Side-chain substitutions in a minibinder against nucleoside 2-deoxyribosyltransferase

The target is nucleoside 2-deoxyribosyltransferase from Candidatus Saccharibacteria: MIIKTPVSSNQDLTPDIFLAGGVTYSPNWQKEALEMLAGTDLVVANPRRDEIISAIGETARQQIIWEFENLKSAKVVLFWFPNAETIITFLELGKELARKSNIVVGVDPDYNRRFDIETQVHLELPRAVVYTTLDETVRVAAELCGEEL

The starting design is a helical minibinder of 92 residues: SKLEEEIRELIEELEELQEELEELMEELAGYPEDEEVEDFREMVEDVFEHVERFFKNPRIKRNPARYKENLETYIDASEQIIRFGRRAKAAL

Computed backbone of the complex, before any changes:
């Protein structure tokens, strides 16, 4: 597994999986996903940084650009909605649904906006499953990339 | 219960960290033109807004273990922002 981050040296790599979801005020679910994917040959884009950054300024602008480009180029976009407050993940989900990206969506059953996510996904992708565990969400994303976990 | 007591202690800890953030914001108020101080102010305003919405959301409380996990996340975030603010102050 190769990890691509906003600050890594491997920016020429095209992601197989982009880990879309809360990166600041949520449990570090990206770490769990990466542990599951560790034995694969996949390139995984992880937008979560080691430290919180300001939502404004040049570093924030660079983060937004990096996410925009890697969401667009990734073969699979994995959305995980933990039981935590988030706004930006909704924006990204709406954009990827409209772009008809190859997405996998998972939602913590206790997430307060779970119904909105399930309904929006169903309206755009009537046959898609919205998973309720991170484990299954990651497994399905890996399978779409030809890896069995 | 033990979980209820842990949650109460985490809420108190988070409130103390928010007070420390307010104090540090006041100490840095005289340097509004400094880039790191501006970043610090934005980080504090953002975490305060998220914590306020978190406490106002009754659905998050339905799972006490998850509620505790969210409190720990906000505590960690507040501690990181405090460290950022202290570094910004030291660089003045």

The site consists mostly of target loops, chiefly Y25 to P27, E51 to I56, and N83 to E85, with further contacts around D108 and N112. The binder meets them mainly with helices 2 and 4. Binder residues D46, V47, H50, T73, Y74 and A77 gather around target Y25, while binder D39, E42, M43, Q80 and R87 lie along the target's E51 to I56 loop.

Every structure and binding outcome described here is computed, not measured. Each mutant is built on, and compared with, the best design so far, called the reference.

The T73->Y mutant, modelled in complex with the target, is seemingly a weaker binder than the starting design. On helix 4, T73 rests against target Y25 and S26. Tyrosine keeps both contacts and adds a hydrogen bond to the Y25 backbone, and some contacts form elsewhere. On helix 2, however, D39 leaves target S54, and E42 loses its hydrogen bonds to target S54 and A55. The bulky ring may be accommodated at the expense of the other helix. T73 is retained.

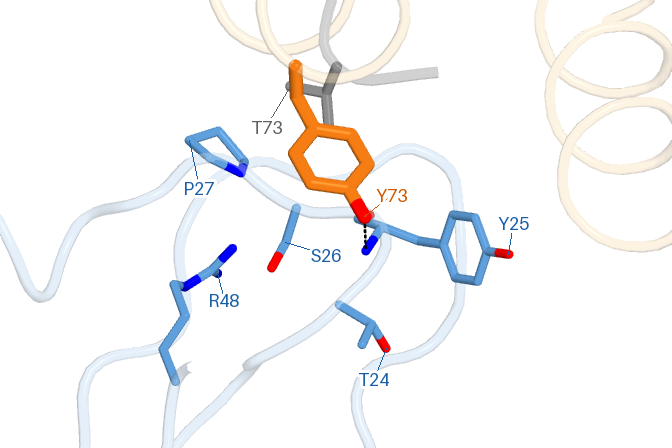
T73->Y beside target Y25, S26 and P27, with the old side chain in gray, the new one in orange and target residues in blue. The close-ups each come from a single predicted structure, whose polar contacts are dashed; the description keeps to bonds found in a majority of the models.

Predicted affinity after D39->E stands far above that of the reference. The aspartate on helix 2 touches only target S54. Glutamate, one methylene longer, reaches target I56 as well, and its backbone forms a hydrogen bond to S54. Nearby, binder M43 gains contact with target I52. The extra length probably lets this part of the helix settle more closely along the loop. This mutant becomes the reference.

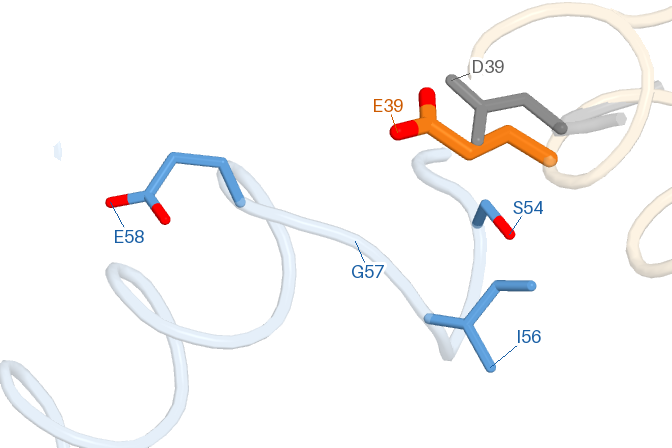
D39->E with target S54, I56, G57 and E58.

After A77->K, the computed affinity for the target is about the same. The alanine on helix 4 touches target Y25, and lysine extends to target T24 and I52 too. Its positive charge, however, comes close to target R48, and while some contacts appear elsewhere, binder E39 and M43 lose target I56 and I52, respectively. Gains and costs plausibly cancel, and A77 stays.

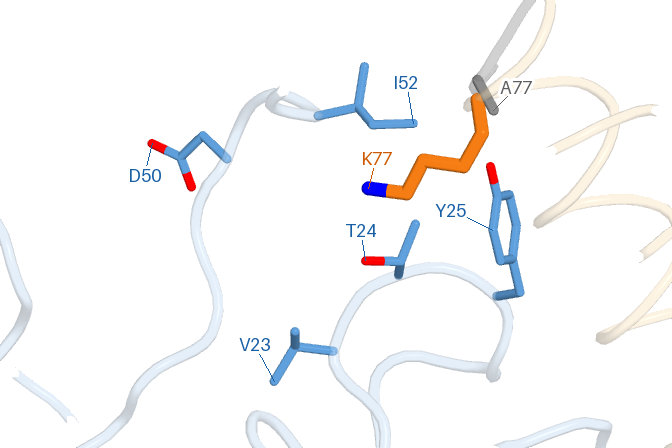
A77->K with target V23, T24, Y25, D50 and I52.

When Q80->F is put into the binder, predicted affinity falls sharply. Q80, on helix 4, lies against target E51 and I52 and forms a hydrogen bond to the I52 backbone. Phenylalanine is bulkier and has no polar group to offer that backbone, which may account for the loss. The mutant cannot be placed reliably on the target, so its contacts are unknown. The reference is unchanged.

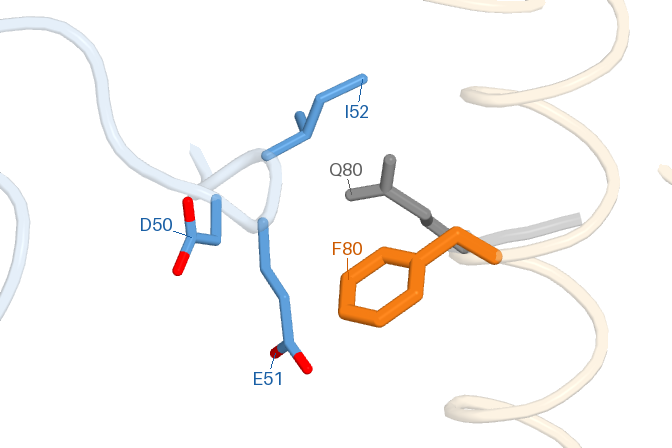
Q80->F with target D50, E51 and I52, the mutant superimposed on the reference pose.

The double mutant Y74->N and Q80->R is, by prediction, a much weaker binder. Both positions are on helix 4. The first substitution removes an aromatic ring that rests on target Y25, and the second puts a long, charged side chain in place of the amide bonded to the target I52 backbone. The modelling gives no dependable arrangement for this complex, and the loss cannot be assigned to either substitution alone. Neither is kept.

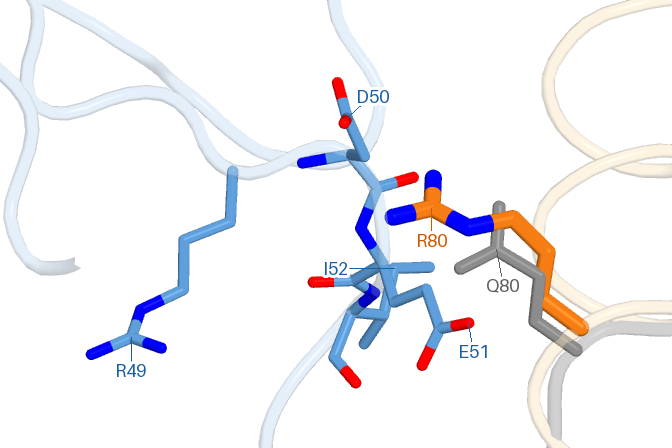
Q80->R with target R49, D50, E51 and I52, the mutant superimposed on the reference pose.

With I60->W and N70->Q together, expected affinity stands above that of the reference. Neither I60 on helix 3 nor N70 on helix 4 has a persistent target contact in the reference. Tryptophan now reaches target N83, and glutamine forms a hydrogen bond to the backbone of target Y25. Each larger side chain appears to bridge a gap, although their contributions cannot be separated. Both are carried into the new reference.

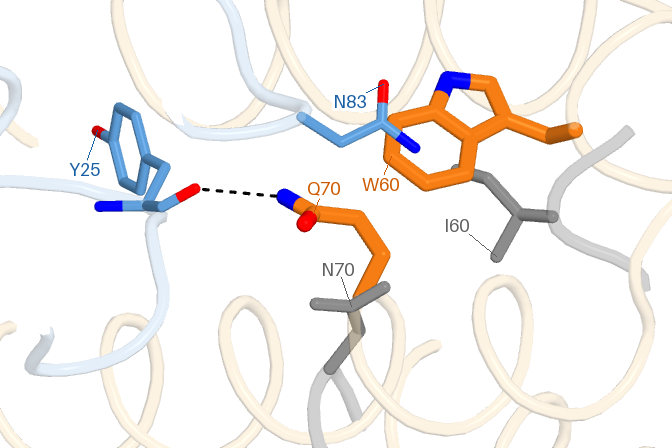
N70->Q and I60->W with target Y25 and N83.

After Y74->G, the modelled affinity is far lower. Glycine has no side chain with which to replace the tyrosine's packing against target Y25. The contact of binder W60 with target N83 and the hydrogen bond of binder Q70 to target Y25 also disappear. The ring probably helps to seat its neighbours, and glycine may additionally loosen helix 4. Y74 is retained.

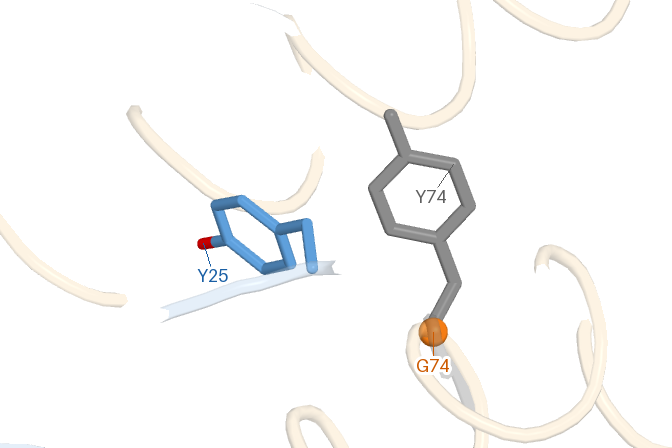
Y74->G with target Y25.

When N57->D is introduced, predicted affinity roughly holds. This binder loop residue forms a hydrogen bond to target E85 in the starting design, but has no lasting target contact in the current reference. Aspartate makes none either, so the added charge seems to have little to act on. The substitution is not adopted.

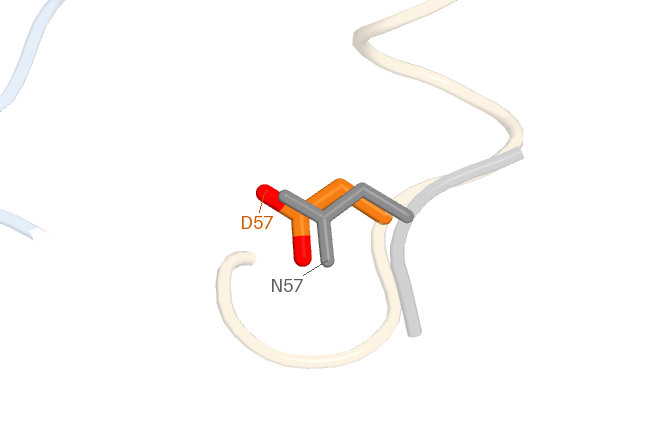
N57->D, with no target residue near enough to be drawn.

Modelled with the target, the T73->N mutant seems little different as a binder. Asparagine lies against target Y25 and S26 just as threonine does. Exchanging one small polar side chain for another apparently leaves the fit to this loop much as it was, and the reference keeps T73.

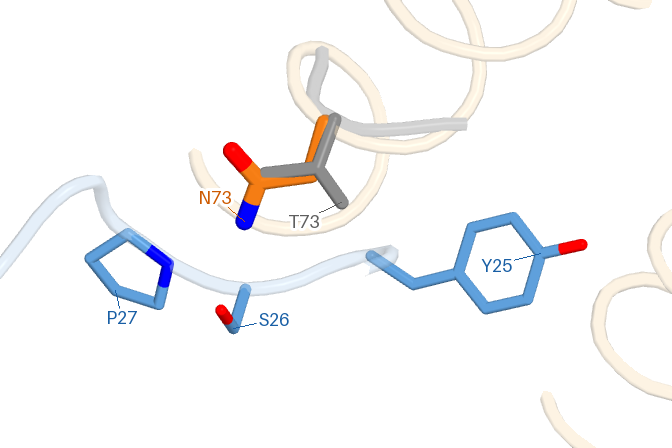
T73->N with target Y25, S26 and P27.

Computed affinity after R66->N stands about level with that of the reference. R66, on helix 4, forms salt bridges with target D108 and D110. Asparagine replaces them with a hydrogen bond to D110, while binder Q80 picks up contact with target E51. Salt bridges exposed to water often contribute little net energy, which may be the case here. R66 stays.

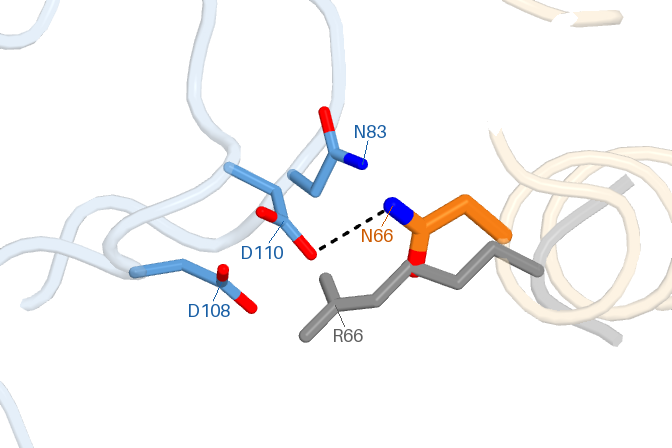
R66->N with target N83, D108 and D110.

After H50->W, the predicted affinity is much lower. H50, on helix 2, touches both target Y25 and E85 and forms a hydrogen bond to the latter. Tryptophan keeps Y25 but exchanges E85 for target T86, and the binder shifts on the target. Binder E42 loses its hydrogen bonds to target S54 and A55; binder E39 takes over these partners but gives up its own backbone bond to S54. The larger ring seems not to fit without displacing the helix, and H50 is retained.

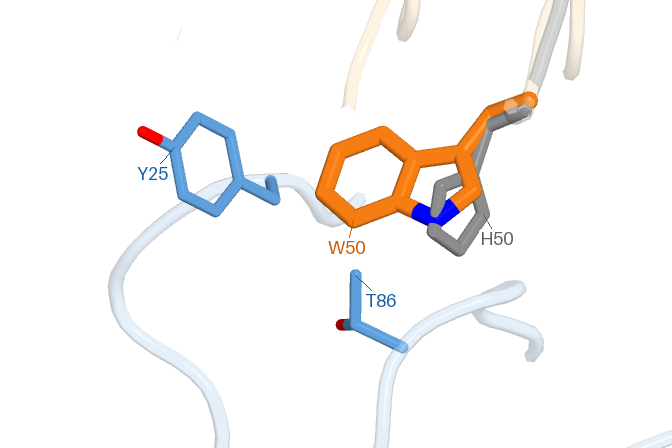
H50->W with target Y25 and T86, the reference binder superimposed on the mutant's pose.

When T73->I is put into the binder, modelled affinity rises. Isoleucine preserves the contacts with target Y25 and S26 and extends to target P27. Binder R66 gives up its salt bridges to lie against P27 and bond to the backbone of target N83, while binder W60 loses its contact with N83. Branched like threonine but wholly nonpolar, isoleucine probably suits the proline ring better than threonine or asparagine does, without the bulk of tyrosine. This mutant becomes the reference.

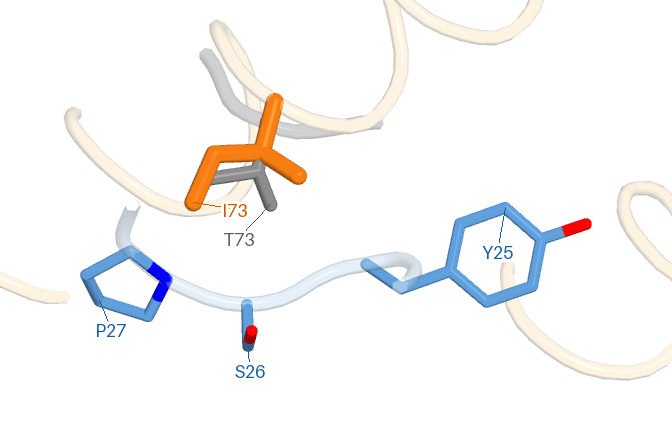
T73->I with target Y25, S26 and P27.

The E39->Q mutant, in its modelled complex, appears to bind about as well as the reference. Glutamine keeps the backbone hydrogen bond to target S54 and the packing against S54 and I56, losing only target G57. Since the shorter aspartate fares much worse than glutamate, this suggests that length matters more than charge at binder position 39. E39 stays.

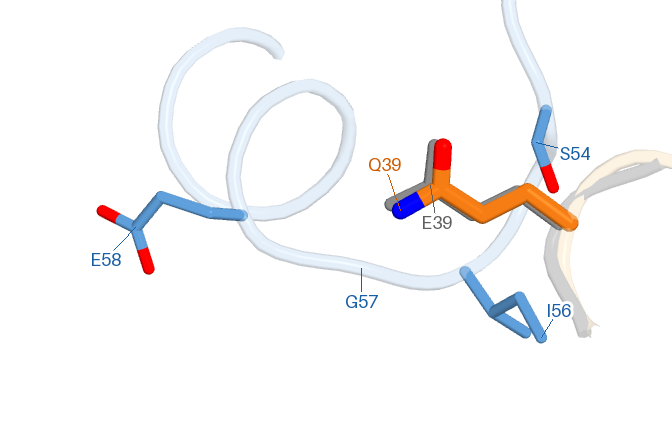
E39->Q with target S54, I56, G57 and E58.

Expected affinity after I81->V stands roughly level with that of the reference. I81, on helix 4, touches target I52, whereas the shorter valine has no consistent target contact. Binder M43 and Q80 also cover I52 in the reference, which may make this contact dispensable. The reference keeps I81.

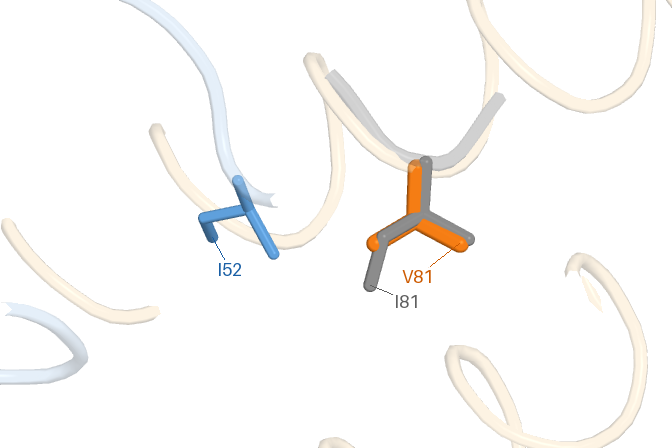
I81->V with target I52.

After R59->A, the predicted affinity is essentially unchanged. R59, on helix 3, leans on target N112, and alanine no longer reaches the target. That so much side chain can be removed suggests that this contact adds little. The substitution is not carried forward.

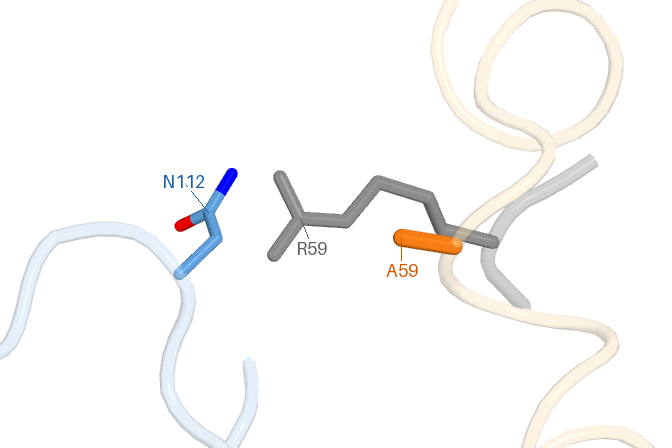
R59->A with target N112.

The best design overall carries D39->E, I60->W, N70->Q and T73->I. It is predicted to bind far better than the starting design, and its interface is modelled with confidence.

Its sequence is: SKLEEEIRELIEELEELQEELEELMEELAGYPEDEEVEEFREMVEDVFEHVERFFKNPRWKRNPARYKEQLEIYIDASEQIIRFGRRAKAAL

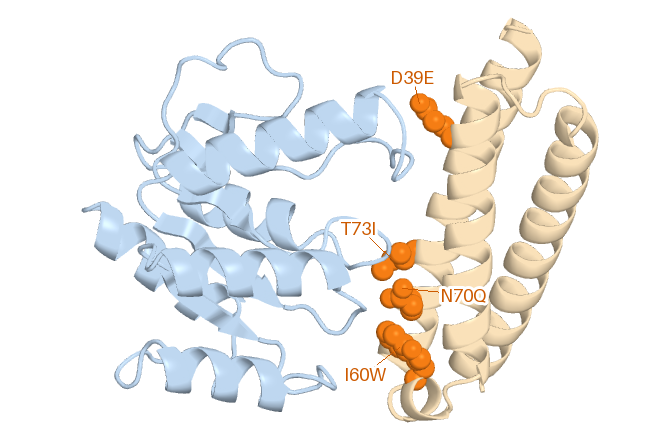
The whole final complex, with the target in pale blue, the binder in pale orange and the side chains that differ from the start as orange spheres.

The predictions favor a binder that encloses target Y25 while holding the target loop from E51 to G57. Around Y25, they favor the aromatic ring of binder Y74, the compact polar ring of H50, and a medium-sized nonpolar side chain at position 73 that reaches target P27. Binder Q70 bonds to the Y25 backbone, though its benefit is seen only together with W60, which has no steady target contact in the final complex. Binder D46, V47 and A77 complete the enclosure.

Along the other loop, the predictions favor a side chain as long as glutamate or glutamine at binder position 39, and glutamine at position 80 to pair with the target I52 backbone. The hydrogen bonds from binder E42 to target S54 and A55 also seem worth preserving: E42 is never substituted, but both mutants that lose them are predicted to bind more weakly. Binder positions 57, 59, 66, 77 and 81 tolerate the substitutions tried, without gain. What the predictions disfavor is stripping the ring from position 74, or placing large aromatic side chains at positions 50, 73 and 80, where fit appears to count for more than added surface.